Scientist: The target is DNA primase/nucleoside triphosphatase C-terminal domain-containing protein: MVDEFIRNKIVKSPGAVLSQNEVYEKYKKFCCEQNEKAETKIWFGRKMNIFGFSSKQISKNERIYFDFLVAD

The starting antibody Fv, numbered sequentially along each chain, is: VH: QVQLKESGPGLVAPSQSLSITCTVSGFSLTEYYVSWIRQPPGKGLEWLGVIDQIGDTEYNSAFLSRLSISKDNSKSQVFLKMNSLQTDDTAIYYCVRWDPLNSGVWGAGTTVTVSS VL: DVLMTQTPLSLPVSLGDQASISCRSSQSLLLGDLGAQLEWYLQKPGQSPQLLIYKASNRFSGVPDRFSGSGSGTDFTLKINRVEAEDLGLYYCFQILHTPPTFGGGTKLEIK

Predicted complex (target, then binder):
């Protein structure tokens, strides 16, 4: 489902910033709409990185992604 | 240079708890995941669980919540705790840097023997 | 859990021989168009496992050209073109796509 989420929902947008938690919540919503089980946040984050979507830690409990938005 | 070093108790009696410390150097615990893997004698390798950059954890369900992984970023340390040890928990325990591309950096391992 | 089956369990060779080790997974290890999430390790006596191959066919840094990995989906092969003494030990395949990640049972490469 992560590869389908990327193909269907991620839109490249230079300069955009999204929290990792927000992106994961949108991924879970996408899986629910597809009647599919979502991966855990850890496995989701790993697969996002493998597909080339790296995050950066900006505080103790917060990570952000760059250069994309999630379409609704 | 990237290194991981495990430190554990060596010998533990059955029903007691195991605590192992993994001390890392050459990378930040805010950048990489760290996983734990064990090797029982003659049985191959078993993945135990992982802690991510912000401290979230996931465990192999085969261990039925006996496991706890935590870390201290300022000390560059990752901790493994395992409760209710039995003799079949005897193994070499490794901490491993978990990179999205591969899991190529391992500690040397620490041997834990569970015996009365 | 994804079952990883290695064959053979023991592979006796002479130095200079070609060796071939098979690994089969009970589920596909493909991650979209990014290839199979399969690793190969060598564990020499008294040492921790060393990564040889990642993503089924990519040699890890410092691994000699005589090691090559191939396969996709569920069937994977590690080949050693000319076995050297330093290549002897236990070989493991490892899938890192499905939770929990799982290892094959191992193949012992040893002298005839």
């Amino acid at each position: 489902m992560v590869d389908e989420f990327i193909r269907n929902k991620i839109v490249k947008s230079p300069g955009a910033v999204l929290s990792q938690n927000e992106v994961y919540e949108k991924y879970k919503k996408f899986c629910c709409e597809q009647n599919e089980k979502a991966e855990t946040k850890i496995w989701f984050g790993r697969k996002m990185n493998i597909f080339g979507f790296s995050s950066k830690q900006i505080s103790k409990n917060e990570r952000i992604y760059f250069d994309f938005l999630v379409a609704d | 240079q990237v290194q991981l070093k495990e430190s554990g108790p060596g010998l533990v009696a059955p029903s007691q708890s195991l605590s192992i410390t993994c001390t890392v150097s050459g990378f930040s615990l805010t950048e990489y995941y760290v996983s734990w893997i064990r090797q029982p004698p003659g049985k191959g390798l078993e993945w135990l669980g992982v802690i991510d950059q912000i401290g979230d954890t996931e465990y192999n369900s085969a261990f039925l919540s006996r496991l706890s992984i935590s870390k201290d970023n300022s000390k560059s340390q990752v901790f493994l705790k395992m409760n209710s040890l039995q003799t079949d928990d005897t193994a070499i325990y490794y901490c491993v840097r978990w990179d999205p591309l591969n899991s190529g950096v391992w500690g040397a391992g620490t041997t834990v023997t569970v015996s009365s | 859990d994804v079952l990883m089956t290695q064959t053979p369990l023991s592979l006796p060779v002479s130095l200079g021989d070609q060796a071939s080790i098979s690994c089969r997974s009970s589920q596909s290890l493909l991650l979209g168009d990014l290839g199979a999430q399969l690793e190969w390790y060598l564990q020499k006596p008294g040492q921790s496992p060393q990564l040889l191959i990642y993503k089924a066919s990519n040699r890890f840094s410092g691994v000699p050209d005589r090691f090559s990995g191939s396969g996709s989906g569920t069937d994977f092969t590690l080949k050693i073109n000319r076995v050297e003494a330093e290549d002897l030990g236990l070989y493991y395949c490892f899938q890192i796509l499905h939770t929990p990640p799982t290892f094959g049972g191992g193949t012992k490469l040893e002298i005839k």

Colleague: The structures and binding effects here, however plausible, are computed rather than measured.

Scientist: What happens with heavy-chain Q53->I plus light-chain L31->V + L34->H + P101->I?

Colleague: Q53 lies against target R63, and P101 against target W43. Both leucines cover target I50 and F51, with L31 also reaching target K47. The mutant ranks lower than the starting design, our baseline. The shorter V31 loses K47, and despite added contacts elsewhere, heavy-chain T30 and Y33 lose hydrogen bonds to the target. Those losses may matter, but no single change can be blamed.

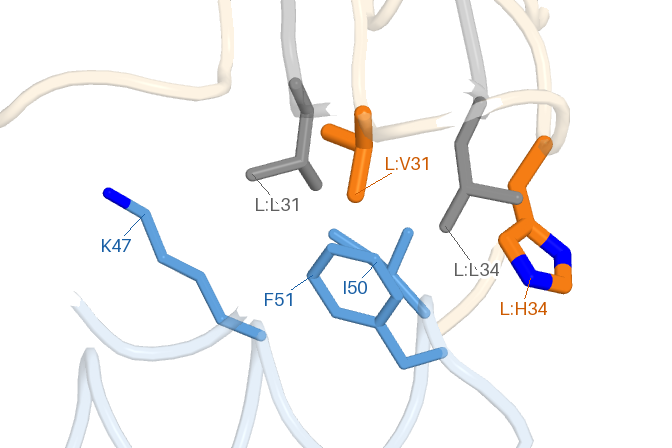
Light-chain L31->V + L34->H beside target K47, I50 and F51, with old side chains gray, new ones orange and target residues blue. Each close-up shows one of several predicted models, with close polar atoms joined by dashes; the text follows the consensus of the predictions, so the two can differ.

Scientist: And heavy-chain Y33->P with light-chain L31->F + L34->V + T99->D?

Colleague: Besides replacing those leucines, this removes Y33, which hydrogen-bonds to the backbone of target I42, and T99, which bonds to target W43. Predicted affinity is about the same, so the baseline stays. Both bonds disappear, as does a salt bridge to target K41, but the larger F31 adds contact with target V2 and D3. Gains and losses may cancel.

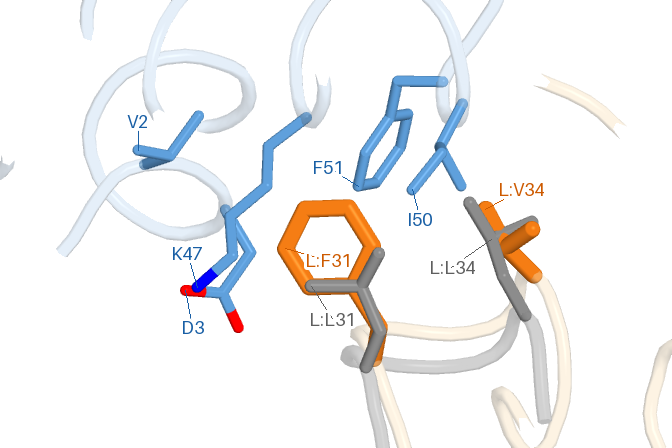
Light-chain L31->F + L34->V with target V2, D3, K47, I50 and F51.

Scientist: What about heavy-chain V50->Y + Q53->Y with light-chain L31->D + P101->T?

Colleague: V50 rests on target I42, while the others meet target R63, the I50 patch and W43, respectively. This mutant ranks far lower, and its placement is too uncertain to read contacts. Crowding I42 with tyrosine or putting a charge on a hydrophobic patch could each contribute.

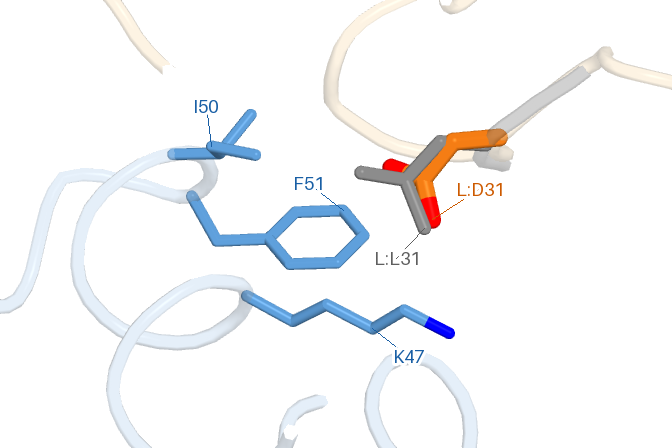
Light-chain L31->D, overlaid on the baseline pose, near target K47, I50 and F51.

Scientist: What does heavy-chain W98->M do alone?

Colleague: This CDR-H3 tryptophan touches target W43 and R46. The change is expected to enhance affinity and enters the baseline. Methionine keeps only the W43 contact, so added contact is not the explanation. A slimmer, flexible hydrophobic side chain may fit more easily beside the target's ring.

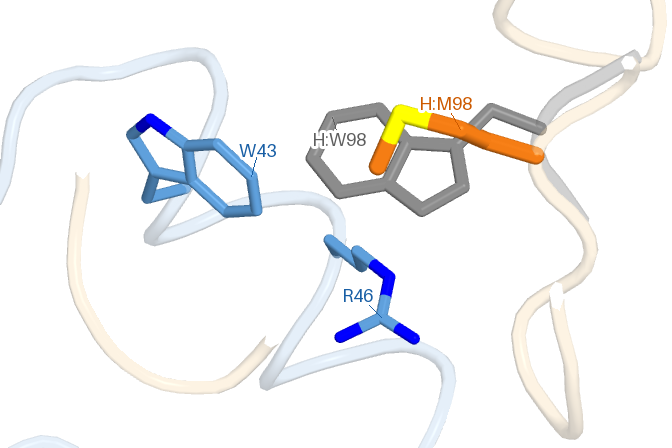
Heavy-chain W98->M beside target W43 and R46.

Scientist: And heavy-chain I54->V?

Colleague: I54, in CDR-H2, sits against target N61 and R63. Predicted affinity increases, and valine is carried forward with M98. It has the same partners, so the contacts leave the gain unexplained, though a smaller side chain may suit this spot.

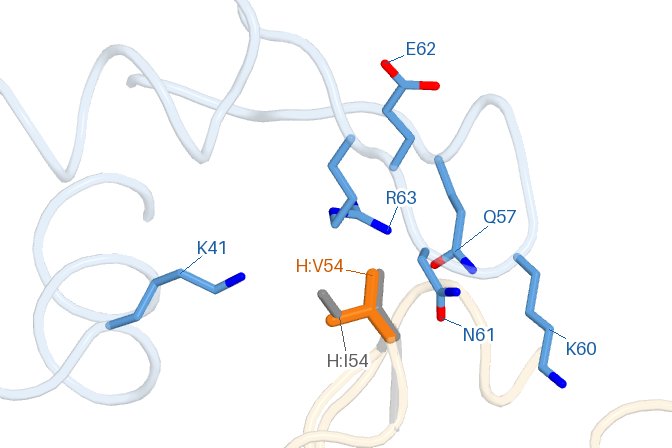
Heavy-chain I54->V among target Q57, N61, R63 and their neighbours.

Scientist: How does heavy-chain D56->E + E58->G with light-chain I96->T + P101->L fare?

Colleague: D56 forms the salt bridge to target K41, and E58 hydrogen-bonds to target T40 and W43. I96 and P101 both touch that tryptophan, and I96 also holds target R46. Predicted affinity decreases sharply, with no reliable binding geometry. Glycine cannot make glutamate's side-chain bonds, and disturbing several neighbours of W43 together is probably costly.

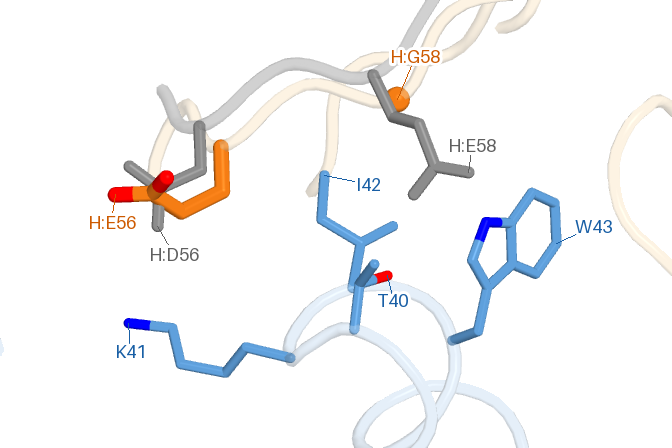
Heavy-chain D56->E + E58->G, overlaid on the baseline pose, with target T40, K41, I42 and W43.

Scientist: Suppose we take heavy-chain Q53->R + V54->I + M98->F with light-chain T99->S?

Colleague: Q53 and V54 adjoin target R63, while M98 and T99 meet target W43. The mutant ranks lower. R53 puts a positive charge near R63, F98 only grazes target R46, and both S99 and heavy-chain E58 lack the earlier hydrogen bonds to W43, although the light-chain L97 backbone gains one. Repulsion is a plausible cause, but both earlier favourable changes are also replaced.

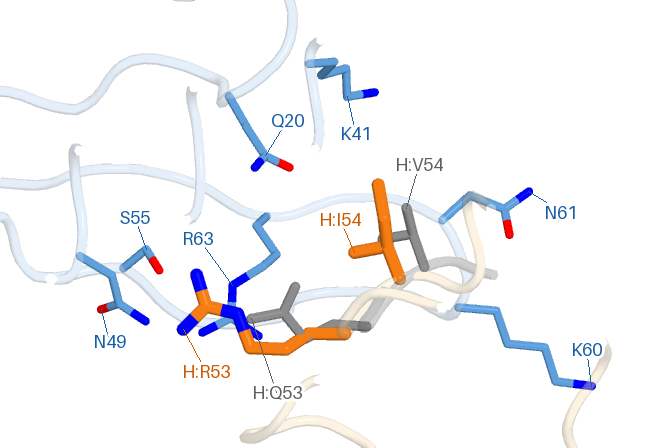
Heavy-chain Q53->R + V54->I near target K60, N61 and R63.

Scientist: What about heavy-chain P100->A?

Colleague: That CDR-H3 proline contacts target N49. The ranking is essentially unchanged, and proline stays. Alanine touches target N49 and I50, and the heavy-chain D99 backbone gains a hydrogen bond to target R46. The ring seems dispensable, yet the extra contacts bring no clear benefit.

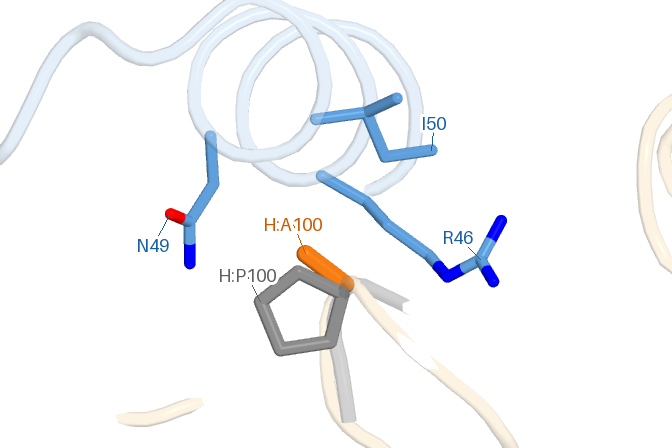
Heavy-chain P100->A with target R46, N49 and I50.

Scientist: And heavy-chain T57->S?

Colleague: T57 only brushes target I42. Predicted affinity holds steady, so the change is not kept. Serine is just as peripheral, which probably explains the tolerance, although heavy-chain M98 picks up contact with target R46.

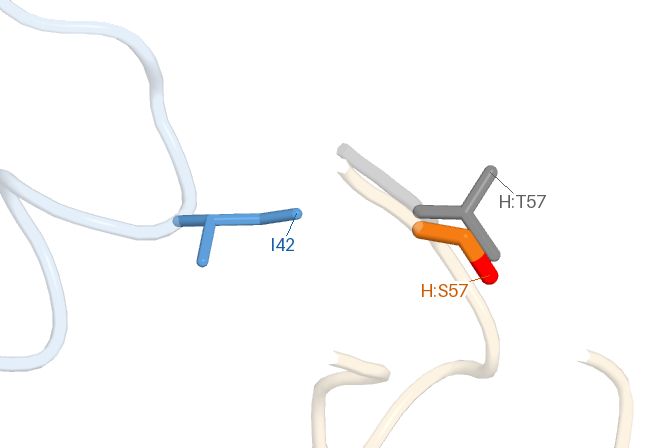
Heavy-chain T57->S beside target I42.

Scientist: How about light-chain L34->I?

Colleague: L34 is one of the CDR-L1 leucines over target I50 and F51. The mutant ranks about level, leaving the baseline as it is. Isoleucine covers the same residues, suggesting that this hydrophobic patch accepts either shape.

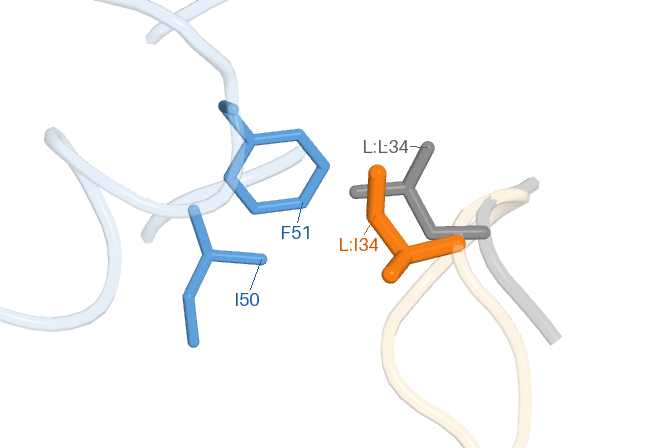
Light-chain L34->I against target I50 and F51.

Scientist: What does heavy-chain V54->T do?

Colleague: Valine lies against target N61 and R63. Little change in affinity is expected, and valine remains. Threonine keeps both partners, while light-chain I96 loses its backbone hydrogen bond to target R46. Since threonine is roughly valine's size and the larger isoleucine ranks lower, size may matter more here than polarity.

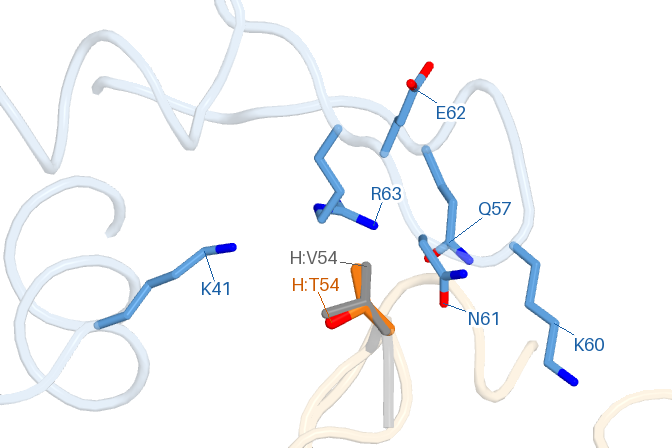
Heavy-chain V54->T among target Q57, N61, R63 and their neighbours.

Scientist: And heavy-chain P100->T?

Colleague: Replacing the proline beside target N49 this way is expected to reduce affinity. Threonine reaches target N49 and I50, just as alanine does, but light-chain I96 loses contact with target W43. Because alanine is tolerated, threonine's branching or hydroxyl is a likelier cause than loss of the ring.

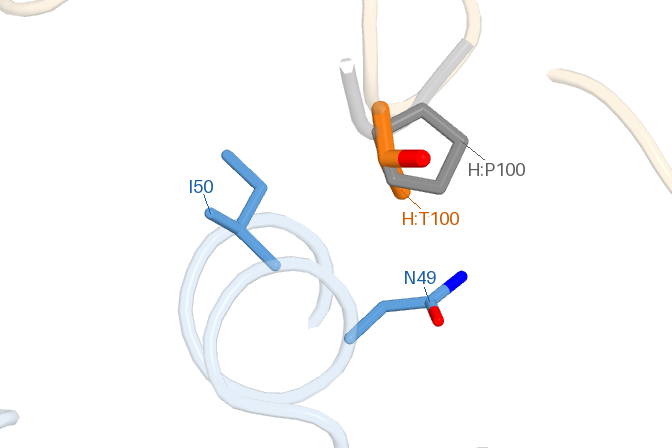
Heavy-chain P100->T with target N49 and I50.

Scientist: What happens with light-chain G32->L?

Colleague: This CDR-L1 glycine makes only glancing contact with target D3. The mutant ranks lower. Leucine settles against target D3 and F51, and heavy-chain Q53 gains a backbone bond to target Q57, but heavy-chain W47 and E58 no longer nestle against target W43. Added bulk at one edge may shift the antibody, or the loop may need glycine's flexibility.

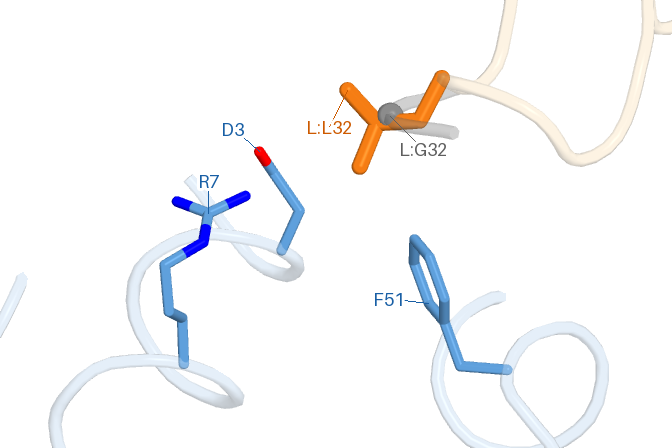
Light-chain G32->L near target D3, R7 and F51.

Scientist: What about heavy-chain T30->I + L101->E with light-chain L30->D + T99->P?

Colleague: T30 touches target Q57 and bonds through its backbone to target R63. T99 hydrogen-bonds to target W43, and neither leucine has a consistent partner. The mutant ranks higher and becomes the baseline. I30 keeps threonine's contacts, P99 meets W43 without the bond, and light-chain I96 loses its bond to target R46. The new acidic residues make no lasting contact, so contacts don't explain the gain. Longer-range attraction to this lysine- and arginine-rich site or a stiffer CDR-L3 might, but no change is isolated.

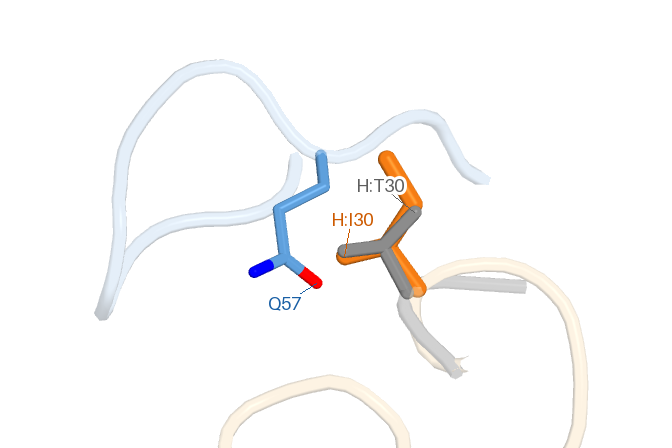
Heavy-chain T30->I beside target Q57.

Scientist: And heavy-chain D99->E with light-chain L31->F + L34->F + P101->V?

Colleague: D99 skims target R46, the leucines cover target I50 and F51, and P101 meets target W43. Predicted affinity decreases. The replacements keep those partners, F31 adds target K47, and light-chain I96 regains its bond to R46. However, I96 and heavy-chain W47 and E58 all lose their close fit against W43, which may outweigh the gains.

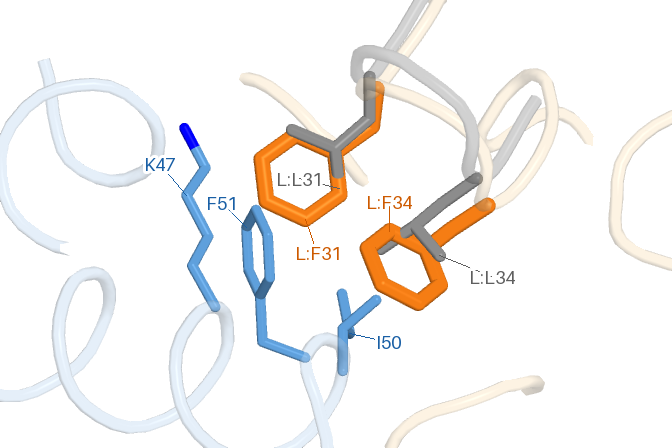
Light-chain L31->F + L34->F with target K47, I50 and F51.

Scientist: Which design is best overall?

Colleague: The one carrying heavy-chain T30->I + I54->V + W98->M + L101->E and light-chain L30->D + T99->P. It ranks far higher than the start, with a confidently predicted interface: VH: QVQLKESGPGLVAPSQSLSITCTVSGFSLIEYYVSWIRQPPGKGLEWLGVIDQVGDTEYNSAFLSRLSISKDNSKSQVFLKMNSLQTDDTAIYYCVRMDPENSGVWGAGTTVTVSS VL: DVLMTQTPLSLPVSLGDQASISCRSSQSLDLGDLGAQLEWYLQKPGQSPQLLIYKASNRFSGVPDRFSGSGSGTDFTLKINRVEAEDLGLYYCFQILHPPPTFGGGTKLEIK

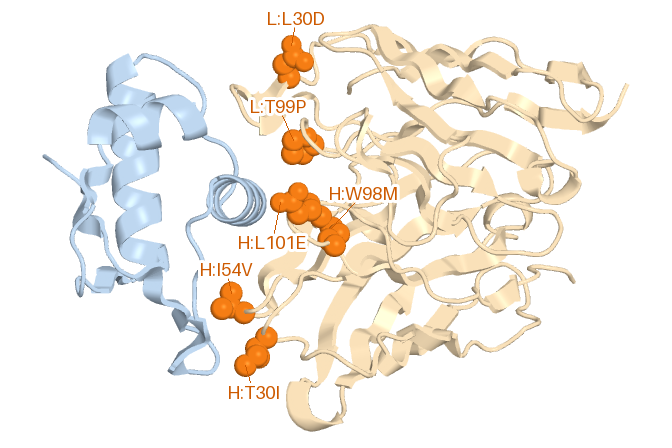
The final complex, with the target pale blue, the binder pale orange and side chains that differ from the start as orange spheres.

Scientist: So what does this target want from a binder?

Colleague: The predictions favor a snug, mostly hydrophobic enclosure for target W43, formed by heavy-chain W47 and M98 and light-chain I96, P99 and P101, with methionine preferred to tryptophan at heavy-chain 98. Beside it, heavy-chain Y33, V50 and D52 surround target I42, while acidic heavy-chain D56 pairs with target K41 and heavy-chain E58 bonds to target T40 and W43. Those roles come from the modelled structure rather than from isolated changes.

They also favor aliphatic side chains at light-chain 31 and 34 over target I50 and F51, a valine-sized residue at heavy-chain 54, and proline or alanine at heavy-chain 100. Heavy-chain 30 holds target R63 through its backbone with either threonine or isoleucine.

They disfavor threonine at heavy-chain 100 and leucine at light-chain 32. Less certainly, combined changes argue against positive charge beside target R63, bulk at heavy-chain 50, charge at light-chain 31 and removing heavy-chain E58. Above all, extra contacts at the edge do not appear to repay a looser fit around target W43.